User: An arginine in a proline-rich loop marks this site on a cupin type-2 domain-containing protein from unclassified Alphaproteobacteria. The binder is a nanobody, numbered sequentially along its chain.

Target, possibly a single domain: MRNKMMAAAAAAMVIAAGTALAQSGGVMAVSQGPNTQTYDIPPDSKPQTVIITTRAFKPGESASPHIHHGVELAEVISGTVEVYRKGQKPEIVKAGGSFLIPREAPHDARNIGTDDVQLAVTLVIDKGTAPRTPVDAAQLK

Starting nanobody: EVQLVESGGGVVQPGGSLRLSCVASRIAVSKSDMAWYRQTPGNQRDWLATIMKTGVLHYADSVKGRFTVSRDNAKNTVYLQMNSLRPEDTALYYCRDDFGDYWGQGTLVTVSS

The predicted pose of the binder on its target:
């Protein structure tokens, strides 16, 4: 165990160098394939609430900058959305694509297309907390 | 422009009840997630309750069992029924459209003996 922890610390330094933008909430993709994305989620000692819902954006609309006290999983059902995360280039996600927002990560999403965007959204958040918490736009820079 | 106008605040004794109203214009409350927040001086706004467009309700632990959020789509209005009020519920209460990031101007609730 101690030797694995020392090796994990060295591997964590290498992983941290390659994944410096994924520190919030500790959730990272472990594999990607057509129509399938797999994530490991760290254990949580607090009760969680799962919310499964939909979100729609008219052209030019955005979610506004916010965080969740847990993870957000989203699939783009229709349209094209641009996802903004602190310290990262915007990610363009089209219908059939998906994205994950780690715990407490400041983010926003905007419909950059000419058609409505429909998202299927699952939140796994700390019980008794708001489904989304607004943050200042400066936190995305 | 979207407007949210809160009303129904006032002064009430501990243990009393109030119903707050939030009348929306230029959005349909049935097509958005609508939330109630409150704020005391010098503090951030605290989330209290959300009624999702689907009708699903979420509450902060501090108000669960005492507060009830609801809506009347015909009146384009969201309500917060507040029961068993306590002095710590004294605050400025805001309605919010979570999807469009619109806030009302607030309605004051004072709970004092």

Where do the two meet?

Expert: The nanobody lies against the target's loop around Arg132, a strand carrying Ile51, Thr53 and Arg55, and a second loop at Ser64. All structures and binding changes here are computed, not measured. Each variant's replacements are made in the nanobody and judged against the template, the best design so far.

User: Is binding worse or better with aspartate 98 to glutamine?

Expert: Worse, in the prediction. Asp98 in CDR3 rests against the target's Arg132 and makes a backbone hydrogen bond to it. With glutamine, no reliable binding arrangement emerges. A short, negative side chain probably suits that arginine better.

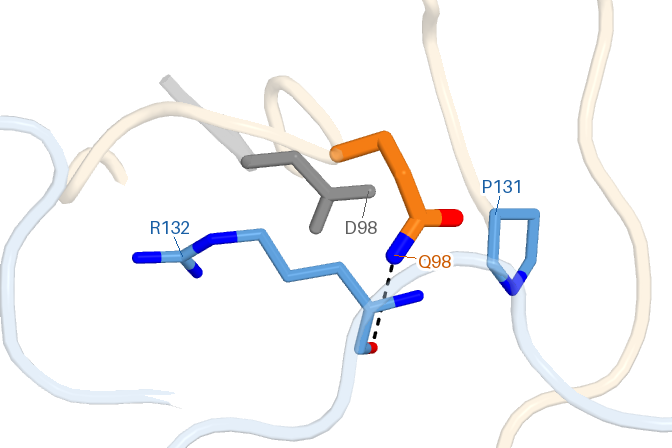
Aspartate 98 to glutamine near target Pro131 and Arg132, with the old side chain gray, the new one orange and target residues blue. The close-ups each come from a single predicted structure, whose polar contacts are dashed; a bond that most other predictions lack is treated as absent in the text.

User: Methionine 52 to serine: good idea or bad idea for binding?

Expert: Bad idea; predicted binding drops. Met52 in CDR2 lies across the target's Ile51 and Thr53, and the serine variant cannot be placed with confidence. Serine is probably too small and polar to cover that patch.

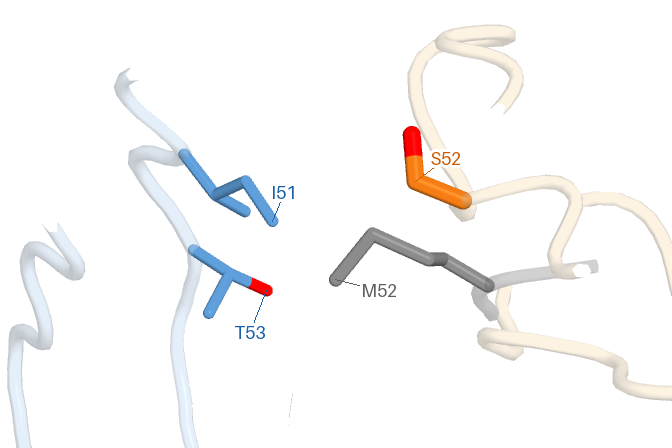
Methionine 52 to serine, with target Ile51 and Thr53.

User: Tighter or looser after phenylalanine 99 to histidine?

Expert: Much tighter, as modelled. Phe99 in CDR3 simply leans on the target's Arg55. Histidine hydrogen-bonds to Arg55, Glu61 and the Ala56 backbone, and touches Phe57, so a ring that donates and accepts hydrogen bonds seems to suit this polar spot. Around the target's Arg132, the nanobody's Asp33 gains a salt bridge, Asp98 loses contact, and Arg96 no longer brings a like charge close. This variant becomes the template.

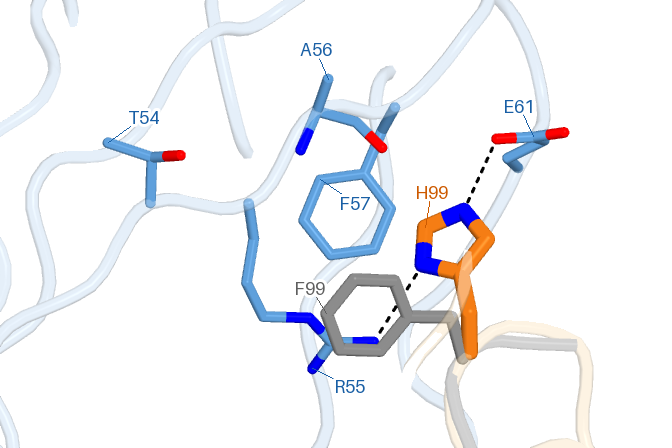
Phenylalanine 99 to histidine, with target Arg55, Ala56, Phe57 and Glu61.

User: Is binding worse or better with aspartate 101 to asparagine?

Expert: Neither; the prediction is about unchanged. At this CDR3 position both residues rest on the target's Ser64, a contact that apparently needs no charge. The template keeps aspartate.

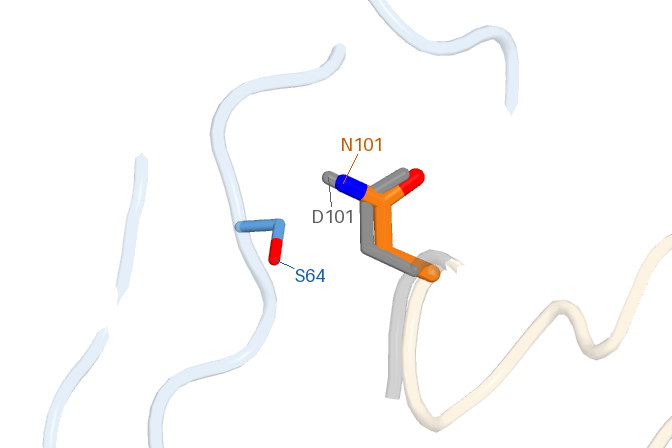
Aspartate 101 to asparagine, with target Ser64.

User: Histidine 58 to phenylalanine: good idea or bad?

Expert: Good idea; predicted affinity rises. Both rings sit in CDR2 against the target's Ile51 and Pro131. Those partners are nonpolar, so the more hydrophobic ring is plausibly the better match. Phe58 joins the template.

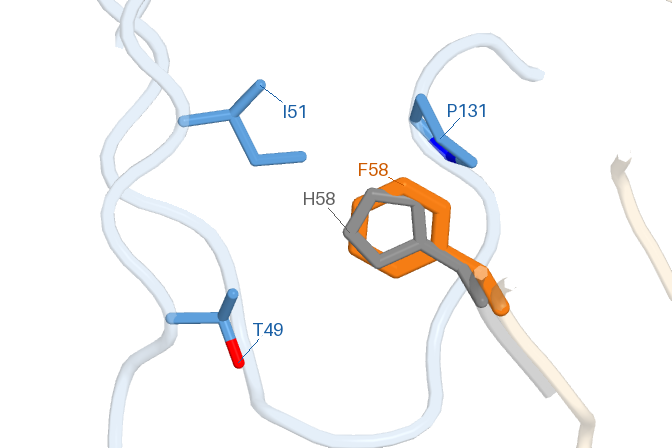
Histidine 58 to phenylalanine, with target Ile51 and Pro131.

User: Tighter or looser after methionine 52 to lysine?

Expert: Far looser, by prediction. Methionine's contact with the target's Ile51 and Thr53 gives way to no dependable pose at all. Lysine has the length serine lacks but ends in a charge, which suggests the patch prefers something both long and nonpolar. Met52 stays.

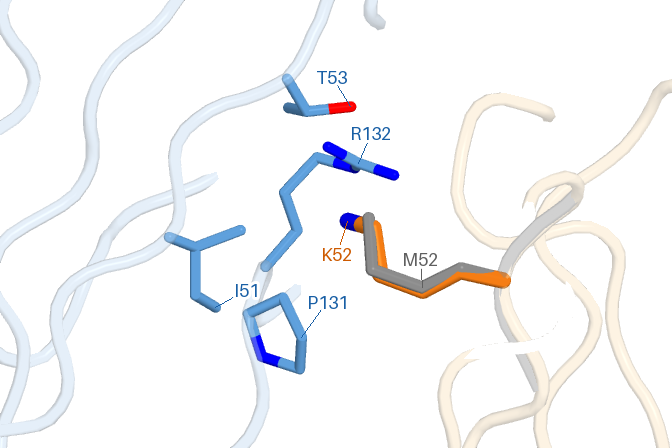
Methionine 52 to lysine, laid onto the earlier design's pose, with target Ile51, Thr53, Pro131 and Arg132.

User: On the current template, is binding worse or better with aspartate 101 to asparagine?

Expert: Neither; computed binding stays about level. Asparagine keeps the contact with the target's Ser64 and adds a hydrogen bond to it, without evident benefit. Aspartate remains.

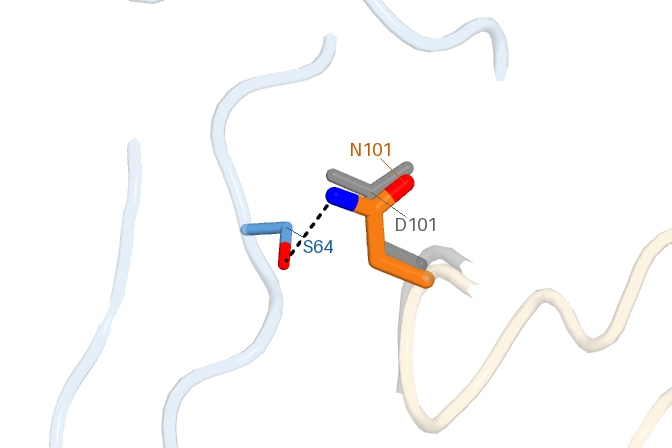
Aspartate 101 to asparagine, beside target Ser64.

User: Arginine 96 to histidine: good idea or bad?

Expert: Neither, really. Predicted binding holds steady. Both residues, at the base of CDR3, lie against the target's Pro134. The nanobody's Asp98 regains Arg132, while Asp33 loses its salt bridge there and His99 its bond to the Ala56 backbone. These shifts may cancel, and the template is unchanged.

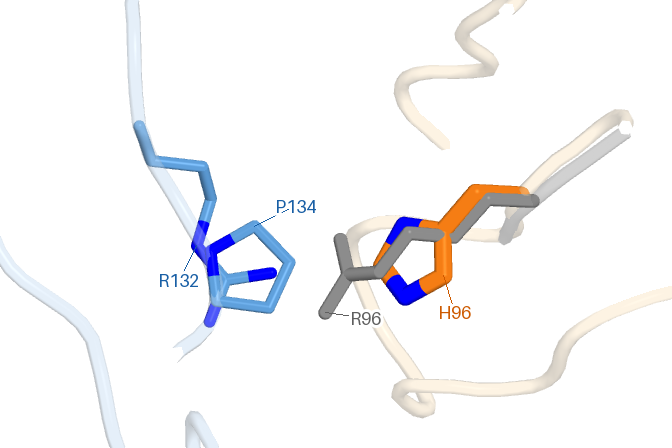
Arginine 96 to histidine, with target Arg132 and Pro134.

User: Tighter or looser after histidine 99 to threonine?

Expert: Looser, in the model. Histidine's contacts with the target's Arg55, Ala56, Phe57 and Glu61 shrink to a backbone hydrogen bond with Arg55. Arg132 also trades its salt bridge with the nanobody's Asp33 for a backbone bond from Asp98. Threonine is polar but probably lacks the reach, so His99 stays.

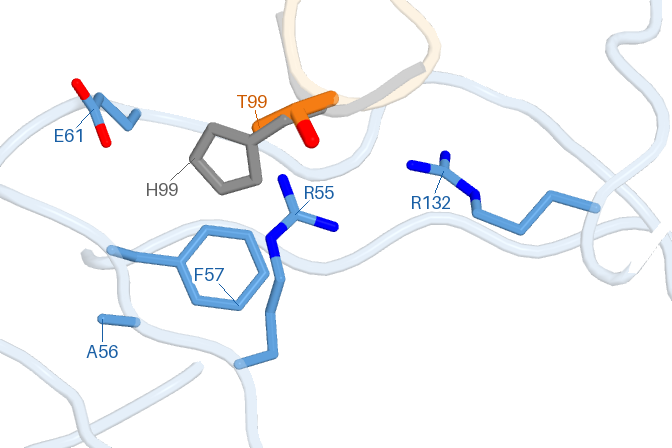
Histidine 99 to threonine, with target Arg55, Ala56, Phe57, Glu61 and Arg132.

User: Is binding worse or better with alanine 28 to leucine, arginine 96 to leucine and aspartate 101 to asparagine together?

Expert: Better, as predicted. Position 28 in CDR1 has no lasting target contact either way. Leu96 keeps the contact with the target's Pro134, now with a wholly nonpolar side chain. Asn101 reaches beyond Ser64 to touch Pro134 and hydrogen-bond to Arg132 and the Pro65 backbone.

Elsewhere in the nanobody, Asp33 moves its salt bridge from Arg132 to Arg55, Asp98 returns to Arg132, and Trp47 and Met52 lose touch with Gly128 and Ile51, respectively. Asparagine alone made little difference, so it may depend on its new neighbor, but no single replacement can be credited. All three enter the template.

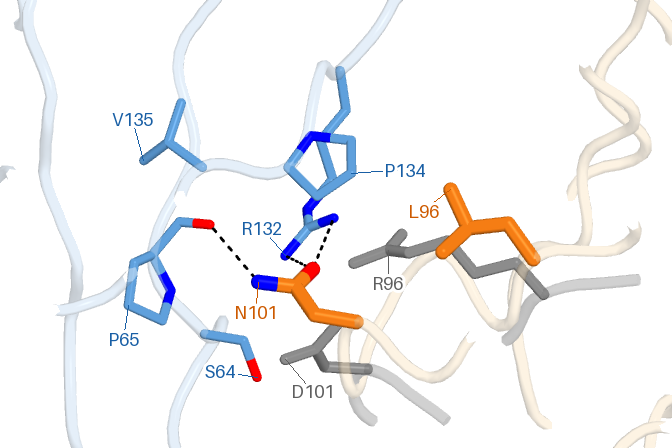
Arginine 96 to leucine and aspartate 101 to asparagine, with target Ser64, Pro65, Arg132 and Pro134.

User: Phenylalanine 58 to tyrosine, leucine 96 to proline and glycine 100 to aspartate: good idea or bad?

Expert: Bad idea; predicted binding drops sharply. Tyr58 still meets the target's Ile51 and Pro131, and position 100 only grazes Ser64 before and after. Pro96, however, loses Pro134. The nanobody also gives up the Asp98 salt bridge to Arg132, the His99 bond to Glu61 and the Met52 contact with Thr53, despite small gains at Gly128 and Pro131. Adding proline and removing glycine could both distort CDR3, but the effects cannot be separated. None is kept.

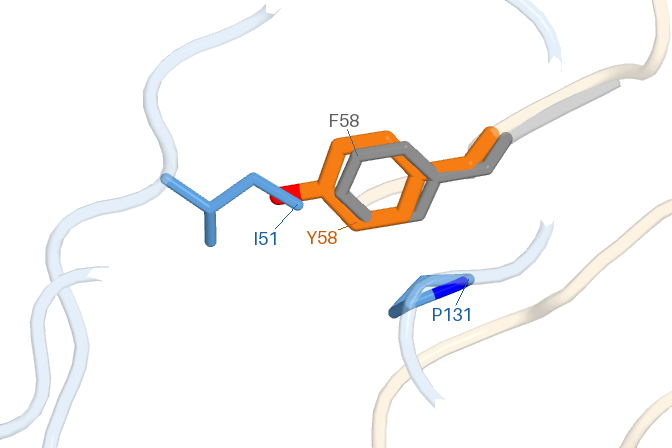
Phenylalanine 58 to tyrosine, with target Ile51 and Pro131.

User: Tighter or looser after serine 32 to threonine?

Expert: Neither, really, in the prediction. This CDR1 position has no consistent target contact with either residue, so the extra methyl group presumably has little to act on. Serine stays.

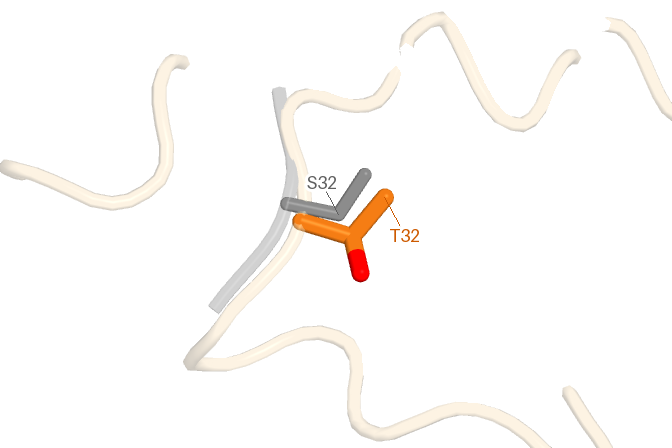
Serine 32 to threonine, with no target residue close enough to draw.

User: Is binding worse or better with phenylalanine 58 to leucine, histidine 99 to tyrosine and asparagine 101 to aspartate?

Expert: Worse, as computed. Leu58 keeps the target's Pro131 but loses Ile51. His99, which in this template bonds to Glu61 and through its own backbone to Ser64 and Arg132, becomes a tyrosine that merely leans on Arg55, as phenylalanine did. Asp101 forms a salt bridge with Arg132 but drops the Pro65 bond. The nanobody's Asp33 and Trp103 also let go of Arg55 and Pro134, while CDR2 regains Ile51 and Thr54. The losses seem to outweigh the gains, with no one replacement isolated. The template stands.

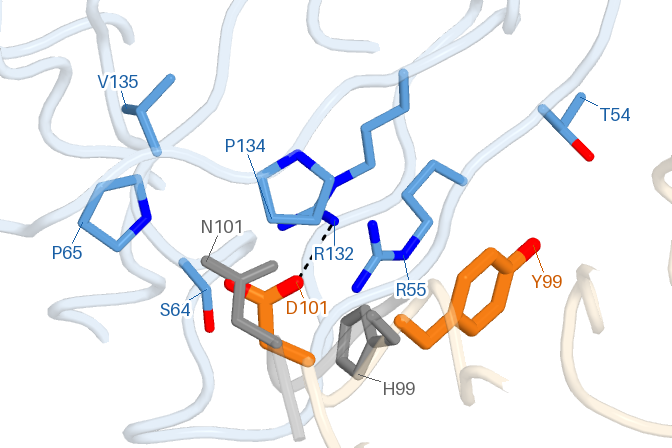
Histidine 99 to tyrosine and asparagine 101 to aspartate, with target Arg55, Ser64, Pro65, Arg132 and Pro134.

User: Leucine 96 to lysine: good idea or bad?

Expert: Bad idea; expected affinity falls steeply. Lysine still touches the target's Pro134, but the nanobody's Asp98 loses its backbone bond and packing with Arg132, and Asp33 swings from Arg55 to Arg132. That resembles the arrangement with Arg96, so a positive charge here may unsettle this template's hold on Arg132. Histidine did no better than arginine earlier, so leucine's nonpolar shape may matter too. Leu96 stays.

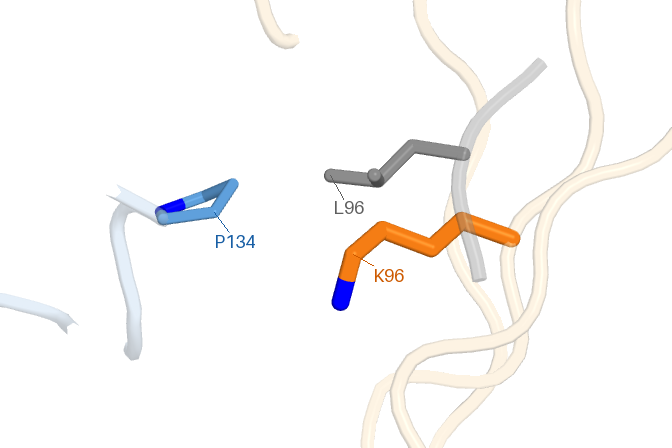
Leucine 96 to lysine, with target Pro134.

User: Tighter or looser after lysine 53 to serine?

Expert: Neither; modelled binding is about the same. The nanobody's Lys53 in CDR2 initially bonded to the target's Thr54, but here neither it nor serine holds a contact. Asp33 loses Arg55, and His99 trades its Glu61 bond for contact with Arg55, so neither lost link seems indispensable. Lysine is retained.

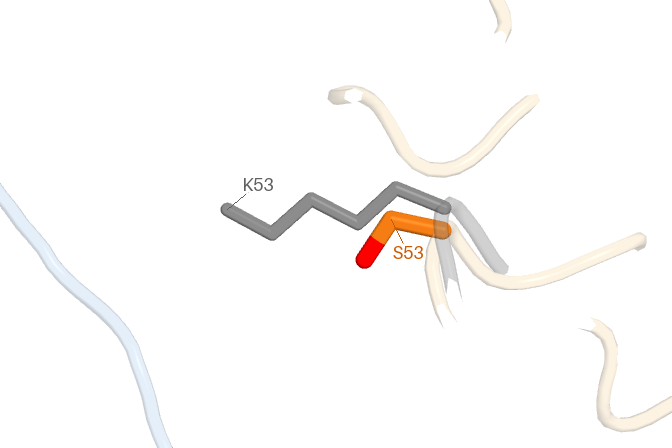
Lysine 53 to serine, with no target residue near enough to draw.

User: Is binding worse or better with asparagine 101 to glycine?

Expert: Worse, by prediction. Asparagine touches the target's Ser64 and Pro134 and bonds to Pro65 and Arg132, whereas glycine just brushes Ala63 and Ser64. The nanobody's His99 also loses Ser64 and Asp33 loses Arg55, which added CDR2 contacts do not offset. A side chain bridging the two target loops appears useful, and Asn101 stays.

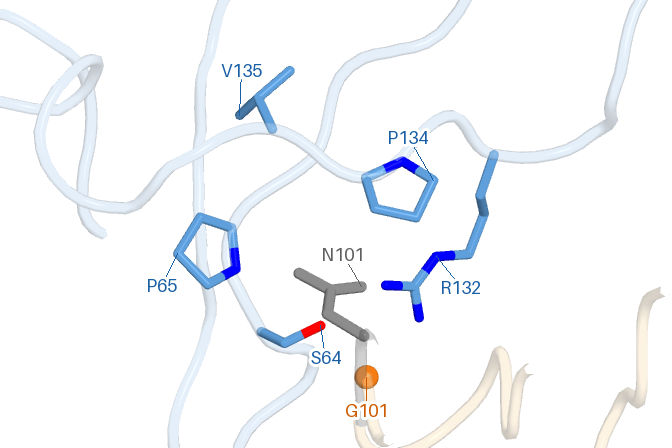
Asparagine 101 to glycine, with target Ser64, Pro65, Arg132 and Pro134.

User: Which design comes out best overall?

Expert: The one carrying Leu28, Phe58, Leu96, His99 and Asn101. It is predicted to bind far better than the starting nanobody, with a confidently modelled interface.

Its sequence: EVQLVESGGGVVQPGGSLRLSCVASRILVSKSDMAWYRQTPGNQRDWLATIMKTGVLFYADSVKGRFTVSRDNAKNTVYLQMNSLRPEDTALYYCLDDHGNYWGQGTLVTVSS

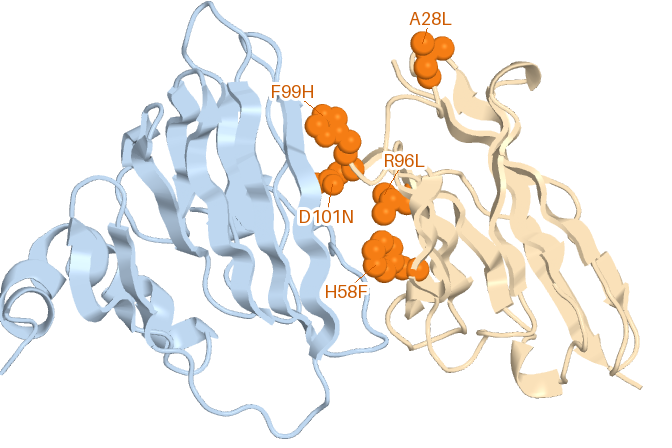
The final complex, with the target pale blue, the nanobody pale orange and side chains that differ from the start as orange spheres.

User: What does this target want from a binder?

Expert: The predictions favor nonpolar side chains on its nonpolar patches: the nanobody's Phe58 on Ile51 and Pro131, Met52 on Thr53, and Leu96 on Pro134. Framework Trp47 covers the target's Thr129 to Pro131, and Trp103 also meets Pro134, though neither was varied.

For the polar parts, they favor a short acid at nanobody position 98 against Arg132, histidine at 99 near Glu61, and asparagine at 101, alongside Leu96, linking Arg132 to the Ser64 loop. Asp33 pairs with the target's Arg55, although that link appears dispensable, and positions 32 and 53 tolerate the replacements tried.

They disfavor serine or lysine at 52, lysine at 96, glutamine at 98, phenylalanine or threonine at 99, and glycine at 101. Proline at 96 and tyrosine at 99 are also suspect, though each appears only alongside other replacements.